# Reading the interface between a nanobody and an ArsR-type protein

The target, an HTH arsR-type domain-containing protein: MDSVELLLHPVRLRIVQTFLGDRTLTTSELSAELDDIPPGSLYRHVARMVDAEVLEIVAERRIRGTIERTYRLRLTAAQITPEQLATMSTEDHRRAFTAFVAGLLADFDRYLERDEIDYVRDGVGYRVAGMWLDDAEFIEFIEDLSRVVAPRLANGPAPGRVRRTVRTFHIPAGPDPTPEPPATDERE

The starting nanobody: DVQLVESGGGLVQPGGSLRLSCAASGDTFGILSMGWYRQAPGKQRELVATIRLSGRTDYADSVKGRFTISRDNAKNTVYLQMNSLRPEDTAVYYCNAYKLLRGLAAKDYWGQGTLVTVSS

The site centres on the target's helical stretch from Ala136 to Leu153, where acidic Glu140, Glu143 and Asp144 lie among nonpolar residues. A second patch runs from Leu75 to Glu83. The nanobody approaches through its binding loops, CDR1, CDR2 and CDR3, and is numbered sequentially along its chain.

All structures and outcomes here are computed, and no affinity is measured. Mutations are always in the binder, and each variant is built on and compared with the current lead, the best design so far.

## Phe29Tyr/Tyr98Ala

Problem: If we make Phe29Tyr/Tyr98Ala, do we lose predicted affinity?

Solution: Yes, it falls sharply. In the starting design, Phe29 in CDR1 rests against the target's Pro82. Tyr98 in CDR3 lies against the target's Glu143 and Arg147 and hydrogen bonds to Ser146 and the Arg147 backbone. The variant has no reliable pose. Losing tyrosine's ring and hydroxyl is a plausible cause, but the two mutations cannot be separated.

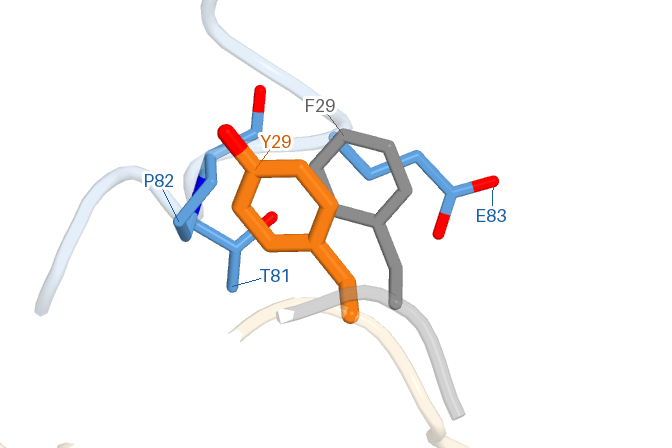
Phe29Tyr, overlaid on the earlier design's pose near Thr81, Pro82 and Glu83, with the old side chain gray, the new one orange and target residues blue. Each close-up shows one of several predicted models, with close polar atoms joined by dashes; some don't hold up in repeat predictions, and the text doesn't count them.

## Arg102Ala

Problem: Would ordering Arg102Ala give me a better predicted binder than I have now?

Solution: Yes, a better one. Arg102 in CDR3 only grazes the target's Leu75, Gln79 and Ile80, and alanine makes no lasting contact here. The gain may come from removing a long, charged side chain that has no acidic partner. This variant becomes the current lead.

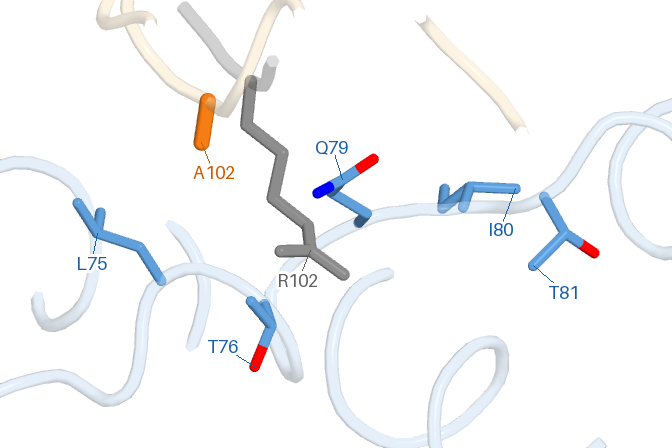
Arg102Ala beside the target's Leu75, Gln79 and Ile80.

## Ser54Ala/Tyr98Leu

Problem: Does Ser54Ala/Tyr98Leu reduce the binder's predicted affinity?

Solution: Yes, it seems to drop steeply. Ser54 in CDR2 hydrogen bonds to the target's Glu140, as Tyr98 does to Ser146. Neither replacement has a hydroxyl to do that job, and no dependable pose emerges. Either loss could be responsible, so the lead stays.

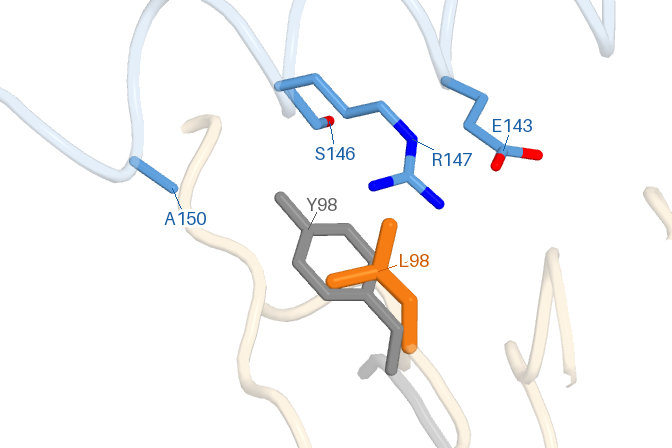
Tyr98Leu near the target's Glu143, Ser146 and Arg147.

## Phe29Ser

Problem: Is it correct to say that Phe29Ser outperforms the current lead in modelled binding?

Solution: No, it underperforms. Phenylalanine packs against the target's Pro82, which the small serine hardly reaches. Elsewhere, the binder's Arg52 gains a salt bridge to Glu140 while its Ser54 loses the hydrogen bond to that residue. Aromatic rings pair well with proline, so lost packing probably explains the decline. Phe29 stays.

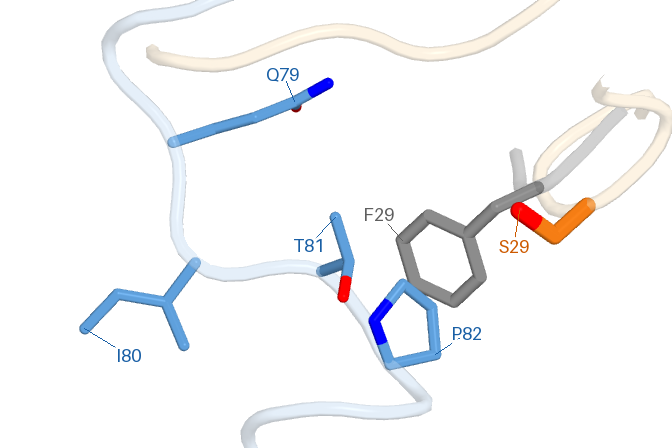
Phe29Ser beside the target's Gln79 to Pro82.

## Lys107Glu

Problem: Is Lys107Glu a predicted upgrade over the current lead?

Solution: No, it is a large downgrade. Lys107 in CDR3 has no persistent contact with the target, yet reversing its charge leaves no trustworthy pose. The contacts do not explain this, and the lead is unchanged.

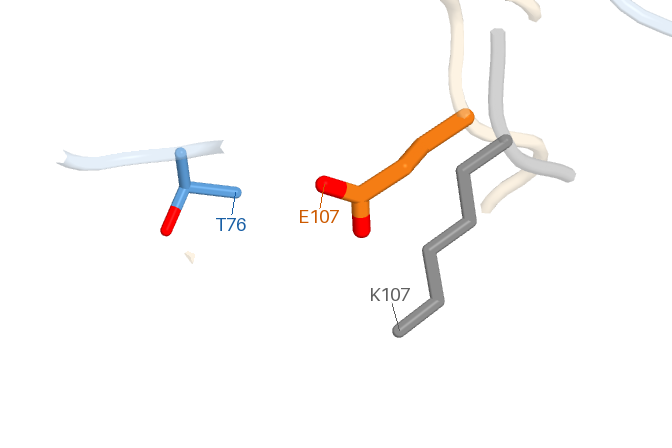
Lys107Glu with the target's Thr76.

## Leu53Ile/Leu101Gly

Problem: If we make Leu53Ile/Leu101Gly, do we lose computed affinity?

Solution: Yes, a great deal. Leu53 in CDR2 packs against the target's Ile139, while Leu101 in CDR3 just brushes Gln79. Isoleucine moves a branch closer to the backbone, and glycine adds flexibility. The variant cannot be placed with confidence, and this pair alone does not show which mutation matters.

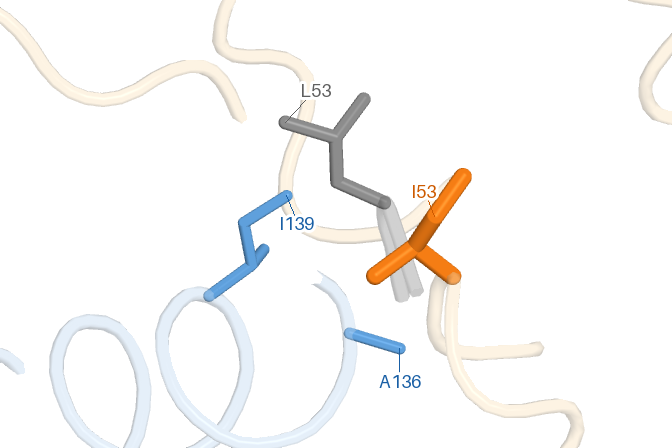
Leu53Ile near the target's Ala136 and Ile139.

## Phe29Val/Tyr98His

Problem: Would ordering Phe29Val/Tyr98His give me a better predicted binder?

Solution: No, a much worse one, with no reliable pose. Valine offers less surface than phenylalanine to the target's Pro82. Histidine keeps a ring at position 98 but is shorter than tyrosine, so it may miss the hydrogen bond to the target's Ser146. Both may contribute, and neither is kept.

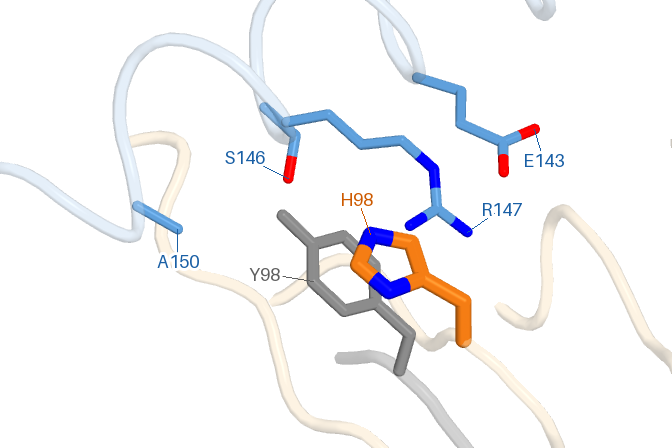
Tyr98His with the target's Glu143, Ser146, Arg147 and Ala150.

## Phe29His/Arg52His/Leu101Tyr/Leu104Ile

Problem: Does Phe29His/Arg52His/Leu101Tyr/Leu104Ile reduce modelled affinity?

Solution: Yes, it appears to fall heavily. In the lead, Arg52 in CDR2 forms a salt bridge with the target's Asp144, which the shorter, mostly neutral histidine is unlikely to preserve. Leu104 in CDR3 packs against the target's Leu145 and Val149. With the contacts at Pro82 and Gln79 also altered and no credible pose, no single mutation can be blamed.

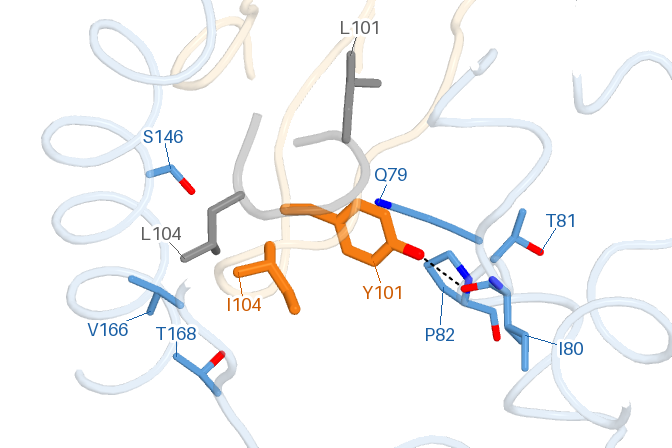
Leu104Ile and Leu101Tyr with the target's Gln79 to Pro82, Ser146, Val166 and Thr168.

## Leu101Gly

Problem: Is it fair to say that Leu101Gly outperforms the current lead in predicted binding?

Solution: No, it falls far behind. Leu101 makes only glancing contact with the target's Gln79, yet glycine alone is enough to leave the pose uncertain. Leucine may help shape CDR3. This mutation could also account for the Leu53Ile/Leu101Gly result, leaving Leu53Ile unjudged.

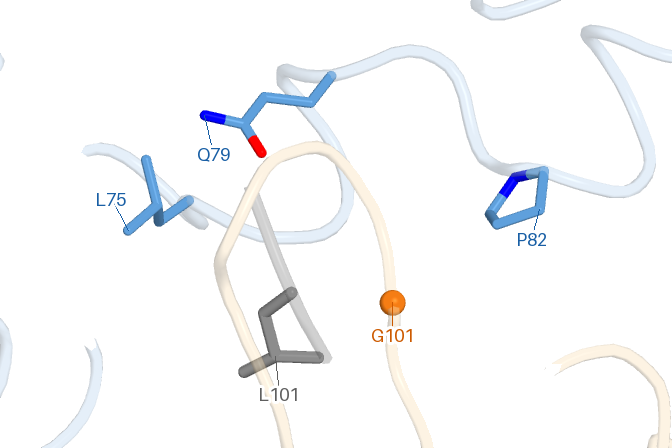
Leu101Gly near the target's Leu75, Gln79 and Pro82.

## Leu32Arg/Arg52Tyr/Leu53Val/Leu104Tyr

Problem: Is Leu32Arg/Arg52Tyr/Leu53Val/Leu104Tyr an upgrade for modelled binding?

Solution: No, it is a steep downgrade, without a dependable pose. The binder gives up Leu32, which packs against the target's Glu143 from CDR1, and the charge that pairs Arg52 with Asp144. It also shortens the side chain facing Ile139 and brings a hydroxyl toward nonpolar Leu145 and Val149. Any of these could hurt, and the lead stands.

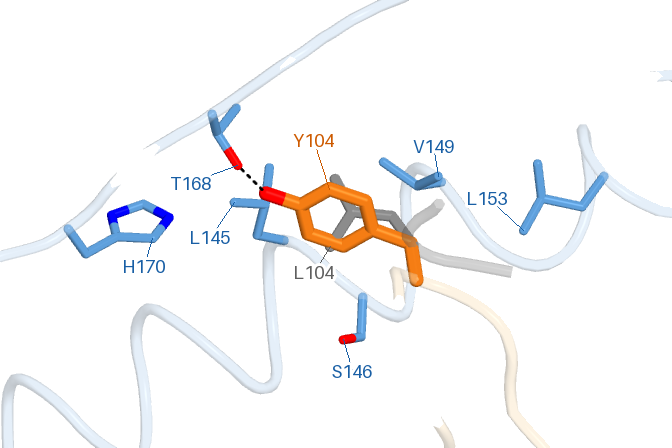
Leu104Tyr among the target's Leu145, Val149, Leu153 and Thr168.

## Phe29Ser/Gly103Phe

Problem: If we make Phe29Ser/Gly103Phe, do we lose predicted affinity?

Solution: Yes, it falls a long way. Gly103 in CDR3 lightly touches the target's Val149 and Leu153, and the variant has no convincing pose. Phe29Ser alone costs less than this, so the bulky ring at 103 probably adds harm, perhaps by restricting how the loop bends.

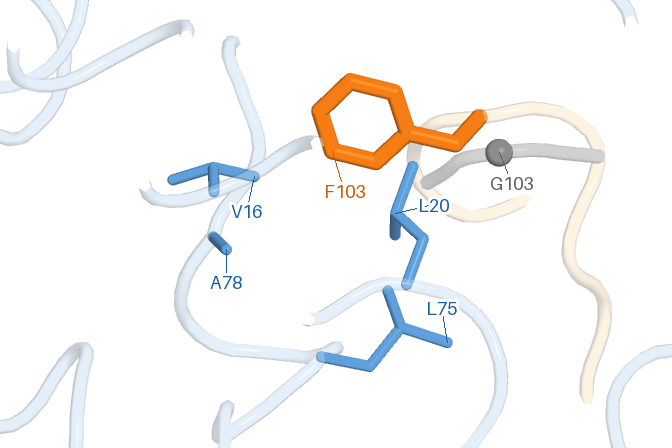
Gly103Phe with the target's Val16, Leu20, Leu75 and Ala78.

## Leu53Ile/Tyr98Arg

Problem: Would ordering Leu53Ile/Tyr98Arg give me a stronger predicted binder?

Solution: No, a far weaker one, and its pose is unreliable. Arginine at 98 might pair with the target's Glu143, but it gives up the aromatic ring and brings positive charge near Arg147. Leu53Ile may also disturb packing against the target's Ile139, so the cause remains open.

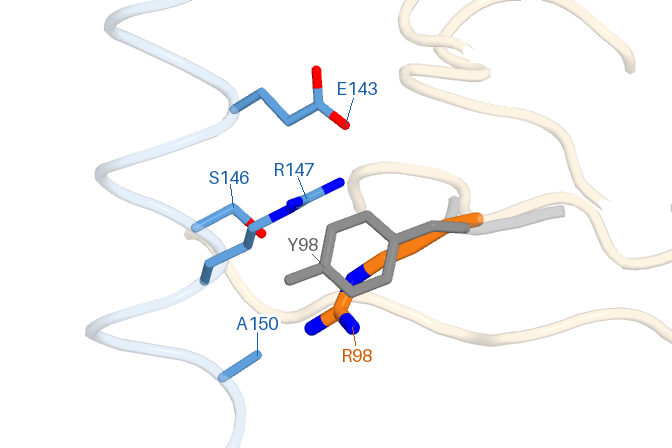
Tyr98Arg beside the target's Glu143, Ser146 and Arg147.

## Ser33Thr/Leu104Phe

Problem: Does Ser33Thr/Leu104Phe reduce computed affinity?

Solution: No, it seems to increase. In CDR1, Thr33 keeps serine's hydrogen bond to the target's Glu143 but drops the one to Arg147. Phe104 retains the packing against Leu145 and Val149 and reaches Thr168, although the backbone hydrogen bond to Ser146 goes.

The binder's Arg52 also shifts its packing from Glu143 to Glu140 and no longer sits close to the like-charged Arg147. Fuller nonpolar packing and less repulsion may both help, though neither mutation is tested alone. Both enter the current lead.

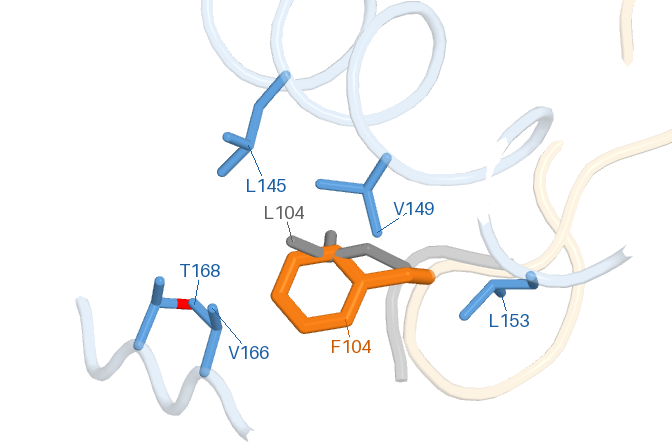
Leu104Phe with the target's Leu145, Val149 and Thr168.

## Asp58Asn

Problem: Is it correct to say that Asp58Asn outperforms the current lead in predicted binding?

Solution: No, the two are on par. Neither aspartate nor asparagine at this CDR2 position keeps contact with the target, which may be why removing the charge matters little. The lead is unchanged.

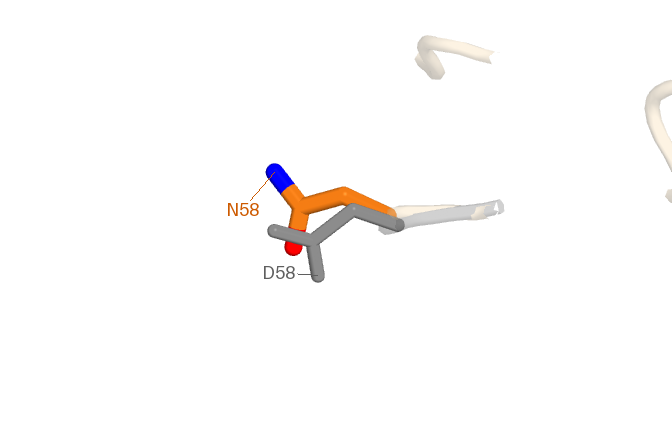
Asp58Asn, with no target residue close enough to draw.

## Ser54Lys/Asp58Asn/Ala105Leu/Lys107Glu

Problem: Is Ser54Lys/Asp58Asn/Ala105Leu/Lys107Glu a predicted upgrade?

Solution: Yes, it is an upgrade. Lys54 gives up serine's contacts with the target's Glu140 but packs against Ala136 and Ile139, presumably through its long hydrocarbon stem. In CDR3, Ala105 only skims the target's Leu153, whereas Leu105 settles against Leu75 and Thr76. The binder's Arg52 gains a salt bridge to Glu143.

Asn58 and Glu107 make no lasting contact. The new packing and salt bridge plausibly explain the gain, but credit cannot be divided. Lys107Glu, so costly alone in an earlier lead, evidently depends on its context. All four mutations are carried forward.

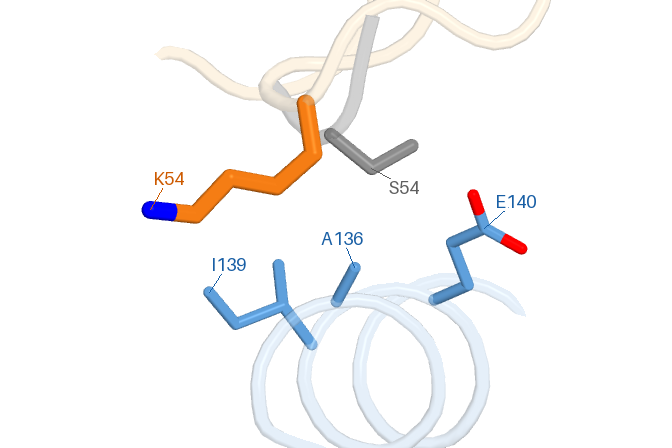
Ser54Lys near the target's Ala136, Ile139 and Glu140.

## Gly103Tyr

Problem: If we make Gly103Tyr, do we lose modelled affinity?

Solution: Yes, it falls. Gly103 now grazes the target's Gln79, while tyrosine finds no steady partner. The binder's neighbouring Ala102, which in this lead packs against the target's Thr81, loses that contact. As with phenylalanine here, a large ring may distort the loop. Glycine stays.

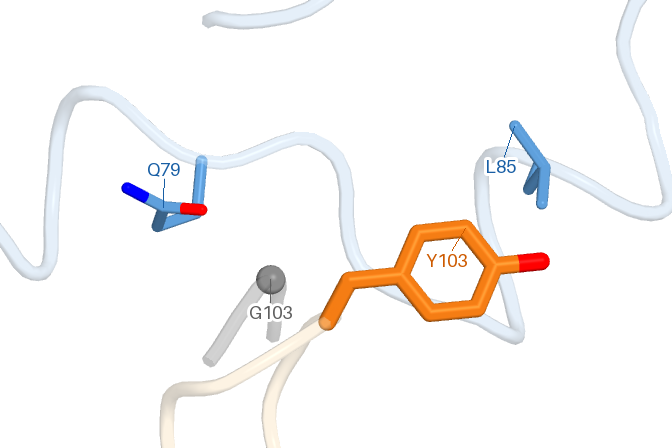
Gly103Tyr with the target's Gln79 and Leu85.

## Thr33Arg/Leu53Lys

Problem: Would ordering Thr33Arg/Leu53Lys give me a better predicted binder than I have now?

Solution: No, a much worse one, with no trustworthy pose. Positive charge might seem to suit this acidic helix. However, arginine replaces a compact hydrogen bond donor to the target's Glu143, close to Arg147, and lysine puts charge against nonpolar Ile139. Either mismatch could be responsible, and neither mutation is kept.

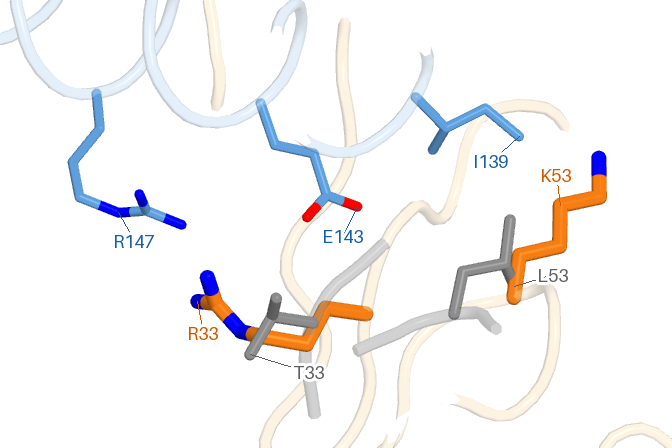
Thr33Arg and Leu53Lys beside the target's Ile139, Glu143 and Arg147.

## What this target wants from a binder

The best design carries Ser33Thr/Ser54Lys/Asp58Asn/Arg102Ala/Leu104Phe/Ala105Leu/Lys107Glu. It is predicted to bind far better than the starting nanobody, with moderate confidence in its interface.

Its sequence: DVQLVESGGGLVQPGGSLRLSCAASGDTFGILTMGWYRQAPGKQRELVATIRLKGRTNYADSVKGRFTISRDNAKNTVYLQMNSLRPEDTAVYYCNAYKLLAGFLAEDYWGQGTLVTVSS

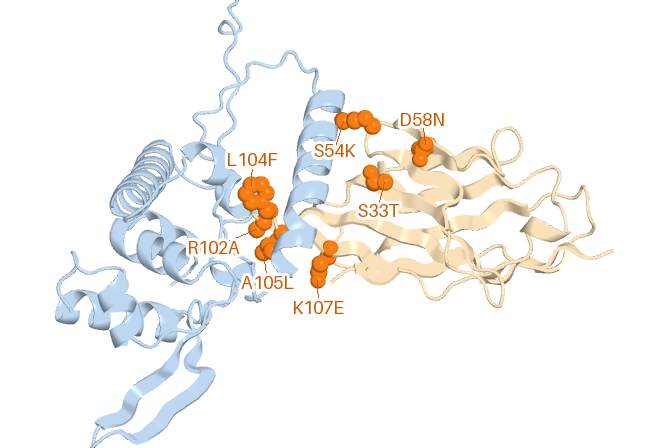
The final complex, with the target pale blue, the binder pale orange and side chains that differ from the start as orange spheres.

Along the main helix, the predictions favor well-placed charges and hydroxyls. The binder's Arg52 pairs with the target's Glu143 and Asp144, and its Arg56 with Glu140. A small hydroxyl side chain at 33 bonds to Glu143, against which Leu32 packs. Tyr98 spans Glu143, Ser146 and Arg147; every variant replacing it fares far worse, though always alongside another mutation.

Around that polar centre, the predictions favor nonpolar packing: the binder's Phe29 on the target's Pro82, Leu53 and the Lys54 stem on Ile139, Phe104 on Leu145, Val149 and Thr168, and Leu105 on Leu75 and Thr76. In CDR3 they also favor leucine at 101, alanine over arginine at 102, and glycine at 103.

They argue against serine at 29, glycine at 101, large rings at 103, and assuming that extra positive charge must help or that a residue with little target contact is free to change.